The site on this target, a BFN domain-containing protein from Propionibacterium, mixes oily and charged surfaces. Valines and aromatic rings on its strands lie near loops rich in aspartate and glutamate, so a partner has to cover nonpolar patches without stranding polar groups away from water. All structures and binding changes here are computed, not measured.

Target sequence: MAEVEVVGIRVLEDNDQPVMVLRVVGSTRYLPVWVDTVSAAALMSVVGGELEGPALTFDLFSKLLSRLGDPALSGRITGWDDGVYSAELVVDGEPIAARVSDIAALAFVRGFTITCPDELVAQLGVEAFEEDKDVVEEFKSFLDHVDPDDFEK

Starting 66-residue minibinder: GKYLVDLFPPITKNEEGKLILTSFFIEKDEDEPNPYNSKLYVGQRVISEEEAEEIEKNYPPFYFFR

Here is the predicted structure of the unmutated complex.
Amino acid sequence: MAEVEVVGIRVLEDNDQPVMVLRVVGSTRYLPVWVDTVSAAALMSVVGGELEGPALTFDLFSKLLSRLGDPALSGRITGWDDGVYSAELVVDGEPIAARVSDIAALAFVRGFTITCPDELVAQLGVEAFEEDKDVVEEFKSFLDHVDPDDFEK
Amino acid sequence: GKYLVDLFPPITKNEEGKLILTSFFIEKDEDEPNPYNSKLYVGQRVISEEEAEEIEKNYPPFYFFR
């Protein structure tokens, strides 16, 4: 079992599906999790700390959990099949099937941990490689012509 | 243009006090029938304080979706 945490969301231009990036805590390994645009927006709203839009729903979830007695919470990735993660929110030891993105958003609000099986980290984890400035710029140009000056608000 | 929107700043310090830039890249495989199987590449390099300042000026820490 490895602990994971959200460290980024990559939003690509035009119809490309967002990817949520998890880091394996205490390591240089990362897991990509493809999410839909609504889930990506919700997570960004929650992290941004503004109580509006999708963040209001997660704020309500948090308040409801407090009203129900602050049960013990944890997130658990349980599987991966052809690009799709399976996950559970564990509430006082009882699992509830849920999307990884929703668990991640709730974990950001409530502060609980998310775990992933070591075999999935080994299968799907991406190790960071050492690079230099010239290699990075050529690699970005090769893939999609990414340039910091090309972004929009 | 494609870009990375990080929830946390991509610049950290290592144990030696050096500034480390972490970069995330997505490669699409045109021959892959399932787009959810695209590849993530993660790069890290040591950067100077001058370079870090340039990156932070041009790279917002949070970015709402498109």

Each design edits the template, meaning the best binder so far.

## Design 1

T22S, Q44E and Y63Q: predicted binding improves over the starting binder. Ser22, on strand 2, hydrogen-bonds to target Tyr30, which threonine only grazed. Glu44, on strand 3, keeps glutamine's backbone bonds to target Phe129 and Glu131 and adds a hydrogen bond to Tyr30, whose hydroxyl plausibly suits a carboxylate. Position 63 stays off the interface. The pose shifts, binder Asn34 releases target Asp82, and this design becomes the template.

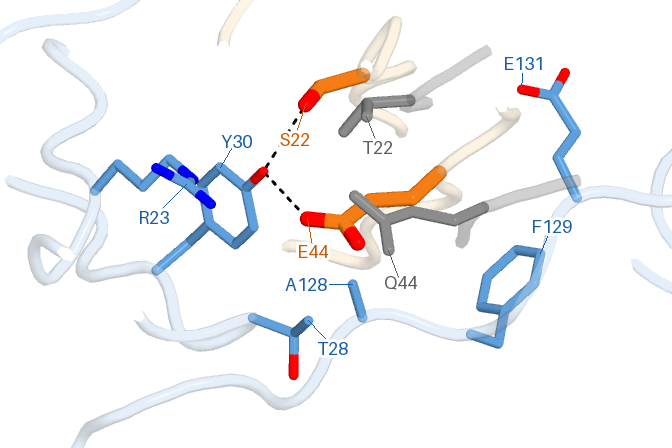
Q44E and T22S near target Arg23, Tyr30 and Phe129, with old side chains gray, new ones orange and target residues blue. Each close-up shows one of several predicted models, with close polar atoms joined by dashes; the discussion ignores those that don't recur across predictions.

## Design 2

When it comes to D6P, P10A and N14D, all on strand 1, modelled binding gets better. Pro6 trades aspartate's salt bridge with target Arg10 for a backbone hydrogen bond, while positions 10 and 14 make little or no contact. The binder resettles, bringing its Leu7 to target Arg10 and Val19 and its Phe8 to Ile9. That closer fit may outweigh the lost charge pair. All three edits carry forward.

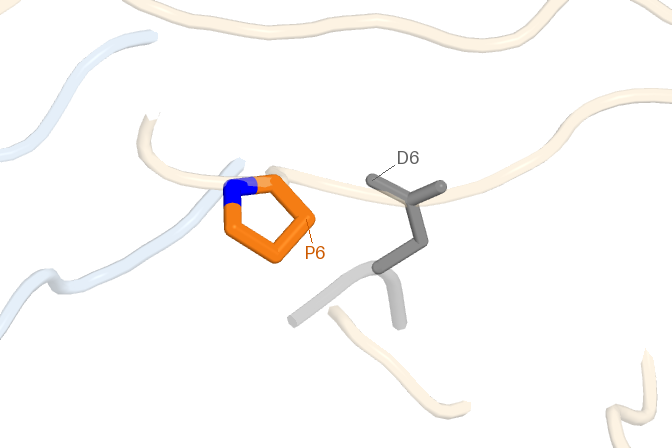
D6P, with the old binder overlaid on the new pose and no target residue near enough to draw.

## Design 3

With T12S, S23E and S38R, the predicted complex seems more tightly bound. Loop residue Arg38 keeps serine's contact with target Trp34 and adds a salt bridge to Asp16, a likely source of the gain. Glu23 looks less helpful, touching target Phe139 but replacing a hydrogen bond to Glu131 with like charges side by side. Position 12 still only skims target Arg23. This is the new template.

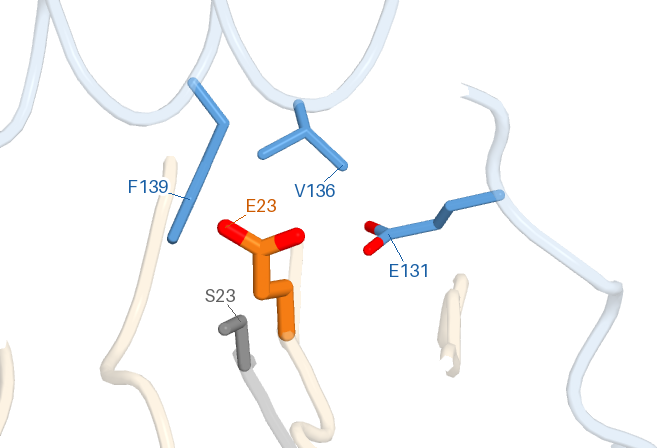
S23E beside target Glu131, Val136 and Phe139.

## Design 4

Think of P6V, E44T and F65Y as a predicted downgrade to binding. Thr44 keeps the backbone bonds but loses target Tyr30 and Ala128, probably for lack of reach. Val6 gives up proline's contacts with target Phe139 and Phe142, Tyr65 leaves Arg10, and the pose shifts. The template is unchanged.

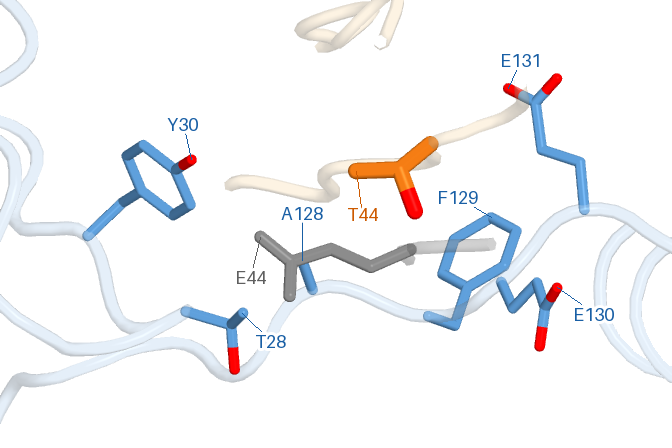
E44T near target Tyr30, Ala128 and Phe129.

## Design 5

Should the binder carry F24Y, F64L and R66D, its predicted affinity falls sharply, and no reliable pose emerges. In the template, Phe24 on strand 2 rests against target Val7, Val21 and Tyr30, a largely nonpolar patch where an added hydroxyl may be unwelcome. However, the ring touching target Met44 from position 64 also goes, and position 66 reverses charge, so the cause is uncertain.

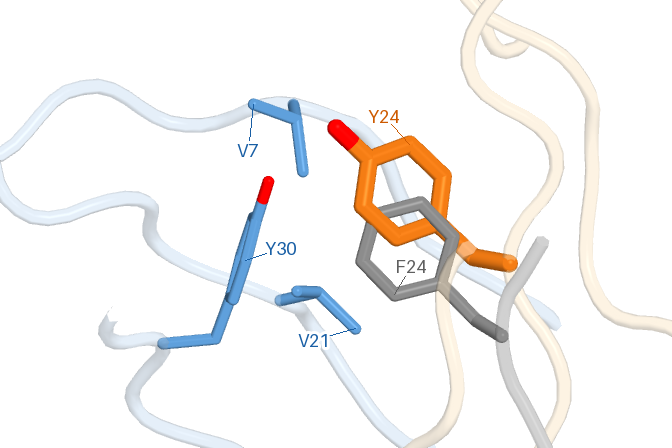
F24Y with target Val7, Val21 and Tyr30.

## Design 6

From what the model says, S12D, E44K and R66F likely diminish binding. The new contacts look attractive: Asp12 forms a salt bridge with target Arg23, Phe66 meets Val11, and Lys44 retains glutamate's partners. Elsewhere, binder Ser22 loses its bond to target Tyr30 and binder Tyr59 leaves Phe151. The contacts at the edited positions do not explain the decline.

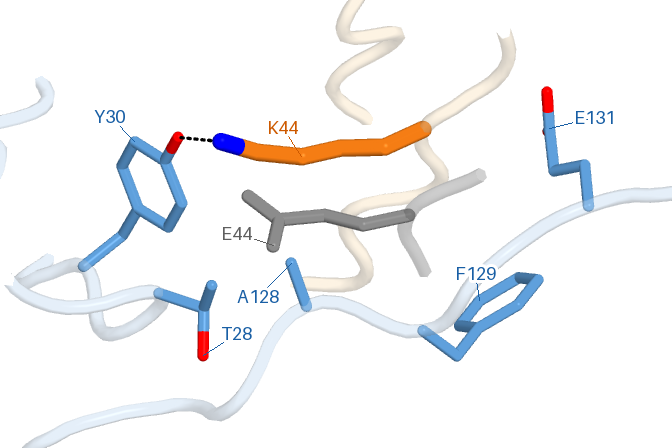
E44K near target Tyr30, Phe129 and Glu131.

## Design 7

L7F, F24E and F25L: predicted binding deteriorates greatly versus the template, leaving no trustworthy placement. Glu24 would put a charge on the target's Val7 and Val21 patch, where shedding its water should be costly. The other edits reshape side chains that fit against target Arg10 and Val19 (Leu7) and Phe139 (Phe25), and may share the blame.

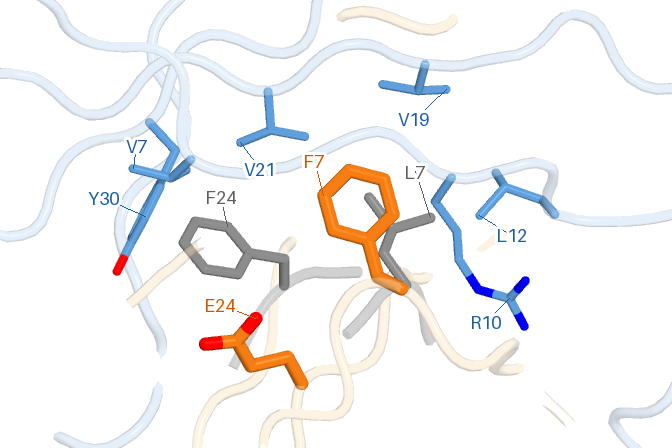
L7F and F24E among target Val7, Arg10, Val19, Val21 and Tyr30.

## Design 8

When it comes to Y3H, P9V and F62Y, computed binding gets better. On strand 4, Tyr62 keeps phenylalanine's contact with target Val47, extends to Val7 and Gly8, and hydrogen-bonds to the backbone of Ile9. Having a partner for the hydroxyl plausibly makes this swap pay. Position 3 stays clear of the target and Val9 loses proline's contact with target Leu143, while binder Phe64 gains target Val7 and Arg23. The design becomes the template.

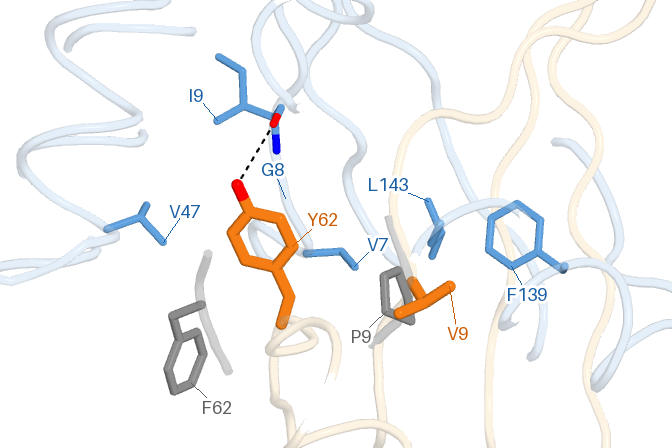
F62Y and P9V with target Val7, Gly8, Ile9, Val47 and Leu143.

## Design 9

With E23A, V42F and E44R, the predicted complex seems far more loosely bound, and its arrangement is uncertain. The template's Val42 sits against target Tyr30 and Ala128 while pairing its backbone with Phe129. A bulky ring could pry that pairing apart. Glu44 is replaced too, and removing the like charge at position 23 brings no rescue.

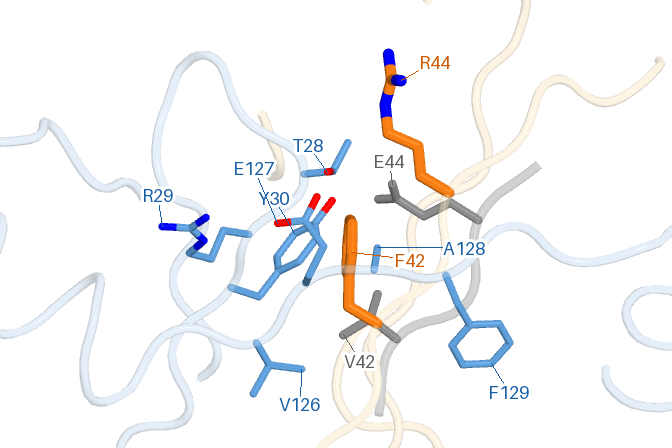
E44R and V42F, overlaid on the template's pose, near target Tyr30, Ala128 and Phe129.

## Design 10

Think of F8V, E23I and E44G as a large predicted downgrade, with no dependable docking. The template's Phe8 spans target Gly8, Ile9, Arg10 and Val21, probably too much surface for valine to cover. Gly44 removes the side chain that bonds to target Tyr30 and may loosen strand 3. Any benefit from uncharged Ile23 is hidden.

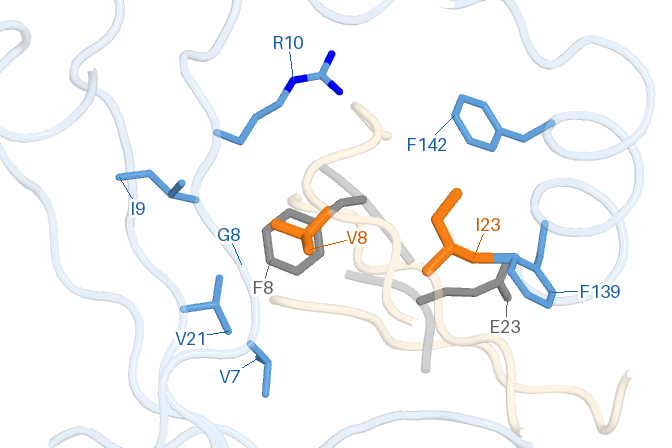
F8V and E23I with target Ile9, Arg10, Val21 and Phe139.

## Design 11

Should the binder carry F25A, R38S and E44Q, its affinity is expected to fall. Ser38 loses the salt bridge to target Asp16 and only brushes Trp34, which supports a role for arginine. Ala25 still touches target Phe139, though with less surface to offer. Gln44 keeps the hydrogen bond to Tyr30 but no longer lies against it, and binder Tyr62 loses its bond to target Ile9.

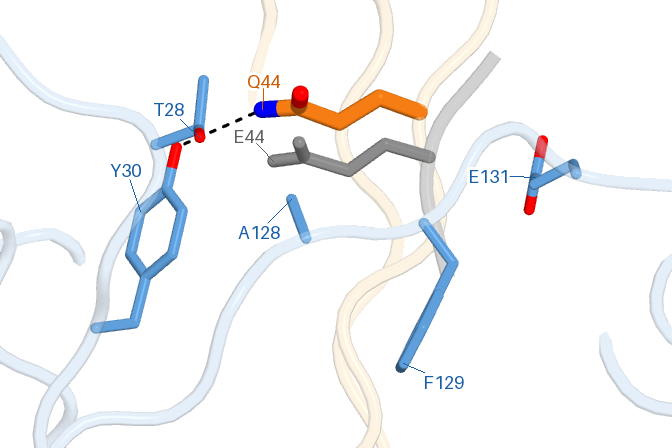
E44Q beside target Thr28, Tyr30 and Ala128.

## Design 12

According to the model, L21F, E44D and R45Y likely diminish binding. Asp44 has glutamate's charge but is a methylene shorter, and it loses target Tyr30, suggesting that length matters. Tyr45 contacts target Lys133 instead of Glu131, and position 21 remains out of contact. Binder Tyr62 also slips off target Val7 and Gly8.

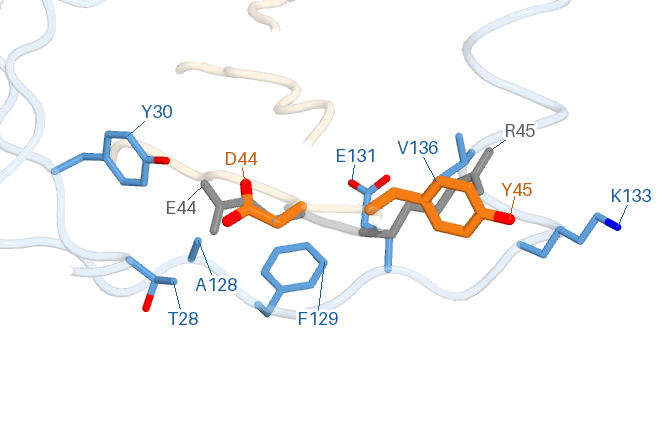
E44D and R45Y near target Tyr30, Glu131 and Lys133.

## Design 13

L21F, F24M and E44Y: predicted binding drops steeply from the template, with no credible pose. Phe21 was compatible with docking in design 12, so suspicion falls on the other edits, which both border target Tyr30. Flexible methionine may be a poor substitute for the flat ring of Phe24, and tyrosine may crowd the space Glu44 fills.

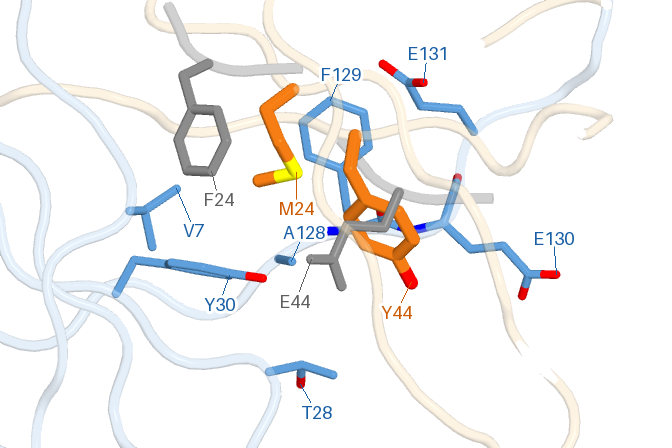
E44Y and F24M, overlaid on the template's pose, near target Val7, Tyr30 and Phe129.

## Design 14

When it comes to P6V, V9Y and F24R, modelled binding gets much worse, and the binder cannot be placed with confidence. Val6 replaces a proline touching target Phe151, although it allowed a pose in design 4. Tyr9 adds bulk at a position without steady contact. Arg24, another charge on the target's valine patch, is the likeliest culprit.

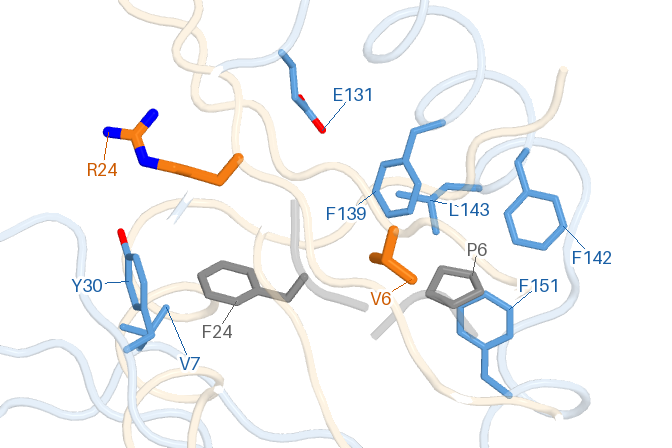
F24R and P6V, overlaid on the template's pose, with target Val7, Tyr30 and Phe151.

## Design 15

With R45F, Y62S and F64A, the predicted complex seems more loosely bound. Phe45 keeps target Glu131 and adds Val136 and Phe139, but Ser62 and Ala64 lose all steady contact. Stripping the strand 4 rings away from target Val7 and its neighbours apparently costs more than the new ring returns.

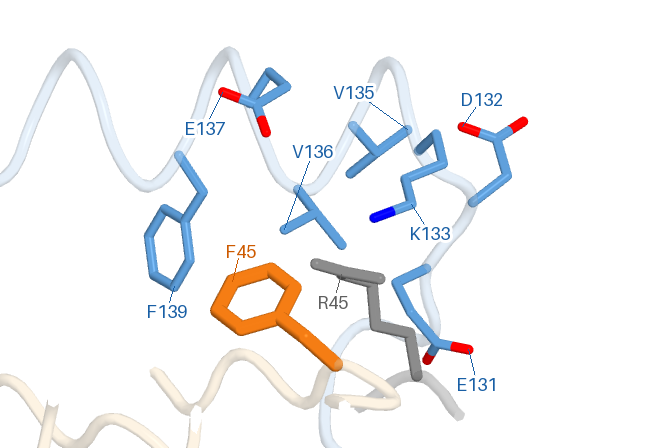
R45F beside target Glu131, Val136 and Phe139.

## Design 16

Think of E23A, R38P and E44Q as a severe downgrade to predicted binding. Ala23 sheds the like charge and touches target Phe139. Pro38 still meets target Trp34 but cannot bridge to Asp16, and Gln44 loses the backbone bond to Glu131. The pose shifts and binder Tyr36 leaves target Trp34 and Gly83, perhaps because proline distorts its loop.

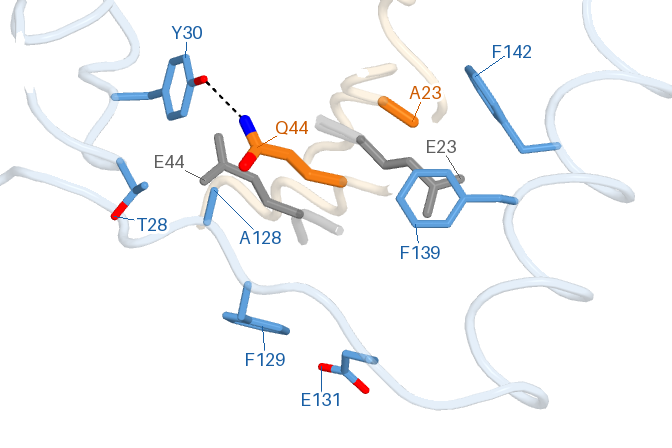
E44Q and E23A near target Tyr30, Glu131 and Phe139.

## What the target wants

Design 8 is the best overall, with a confidently modelled interface and far better predicted binding than the start. It combines the edits of designs 1, 2, 3 and 8.

Final sequence: GKHLVPLFVAISKDEEGKLILSEFFIEKDEDEPNPYNRKLYVGERVISEEEAEEIEKNYPPYQFFR

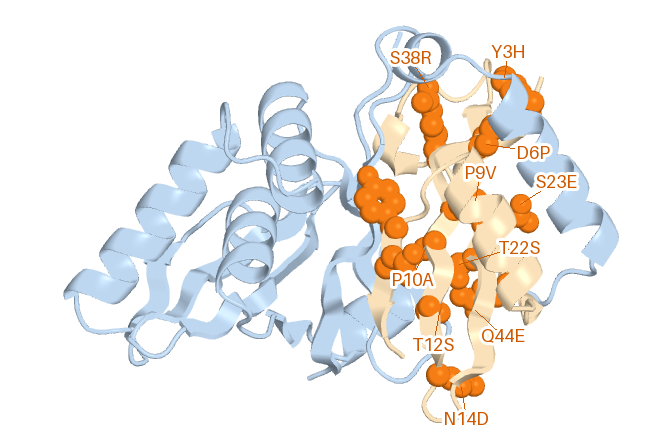
The final complex, with the target pale blue, the binder pale orange and side chains that differ from the start as orange spheres.

Because edits came in groups, each position's preference is an inference. The predictions favor aromatic cover for the target's strands: binder Phe8 over Ile9 and Val21, Phe24 over Val7, Val21 and Tyr30, and Tyr62 and Phe64 around Val7, with the Tyr62 hydroxyl available to the Ile9 backbone. Binder Leu7 and Leu40 add aliphatic contact.

On strand 3, they favor compact Val42 and Glu44, whose backbones pair with the target's Phe129 to Glu131 stretch while the glutamate reaches Tyr30. Near target Trp34, they favor Ile26 and Tyr36 for packing, with Lys28 and Arg38 supplying positive charge for target Asp16.

The predictions argue against replacing binder Phe24, even with tyrosine or methionine, and against shrinking the other rings, enlarging Val42, exchanging Glu44 or removing Arg38. An extra salt bridge, or relief of a like-charge pair, is not in itself enough to expect tighter binding.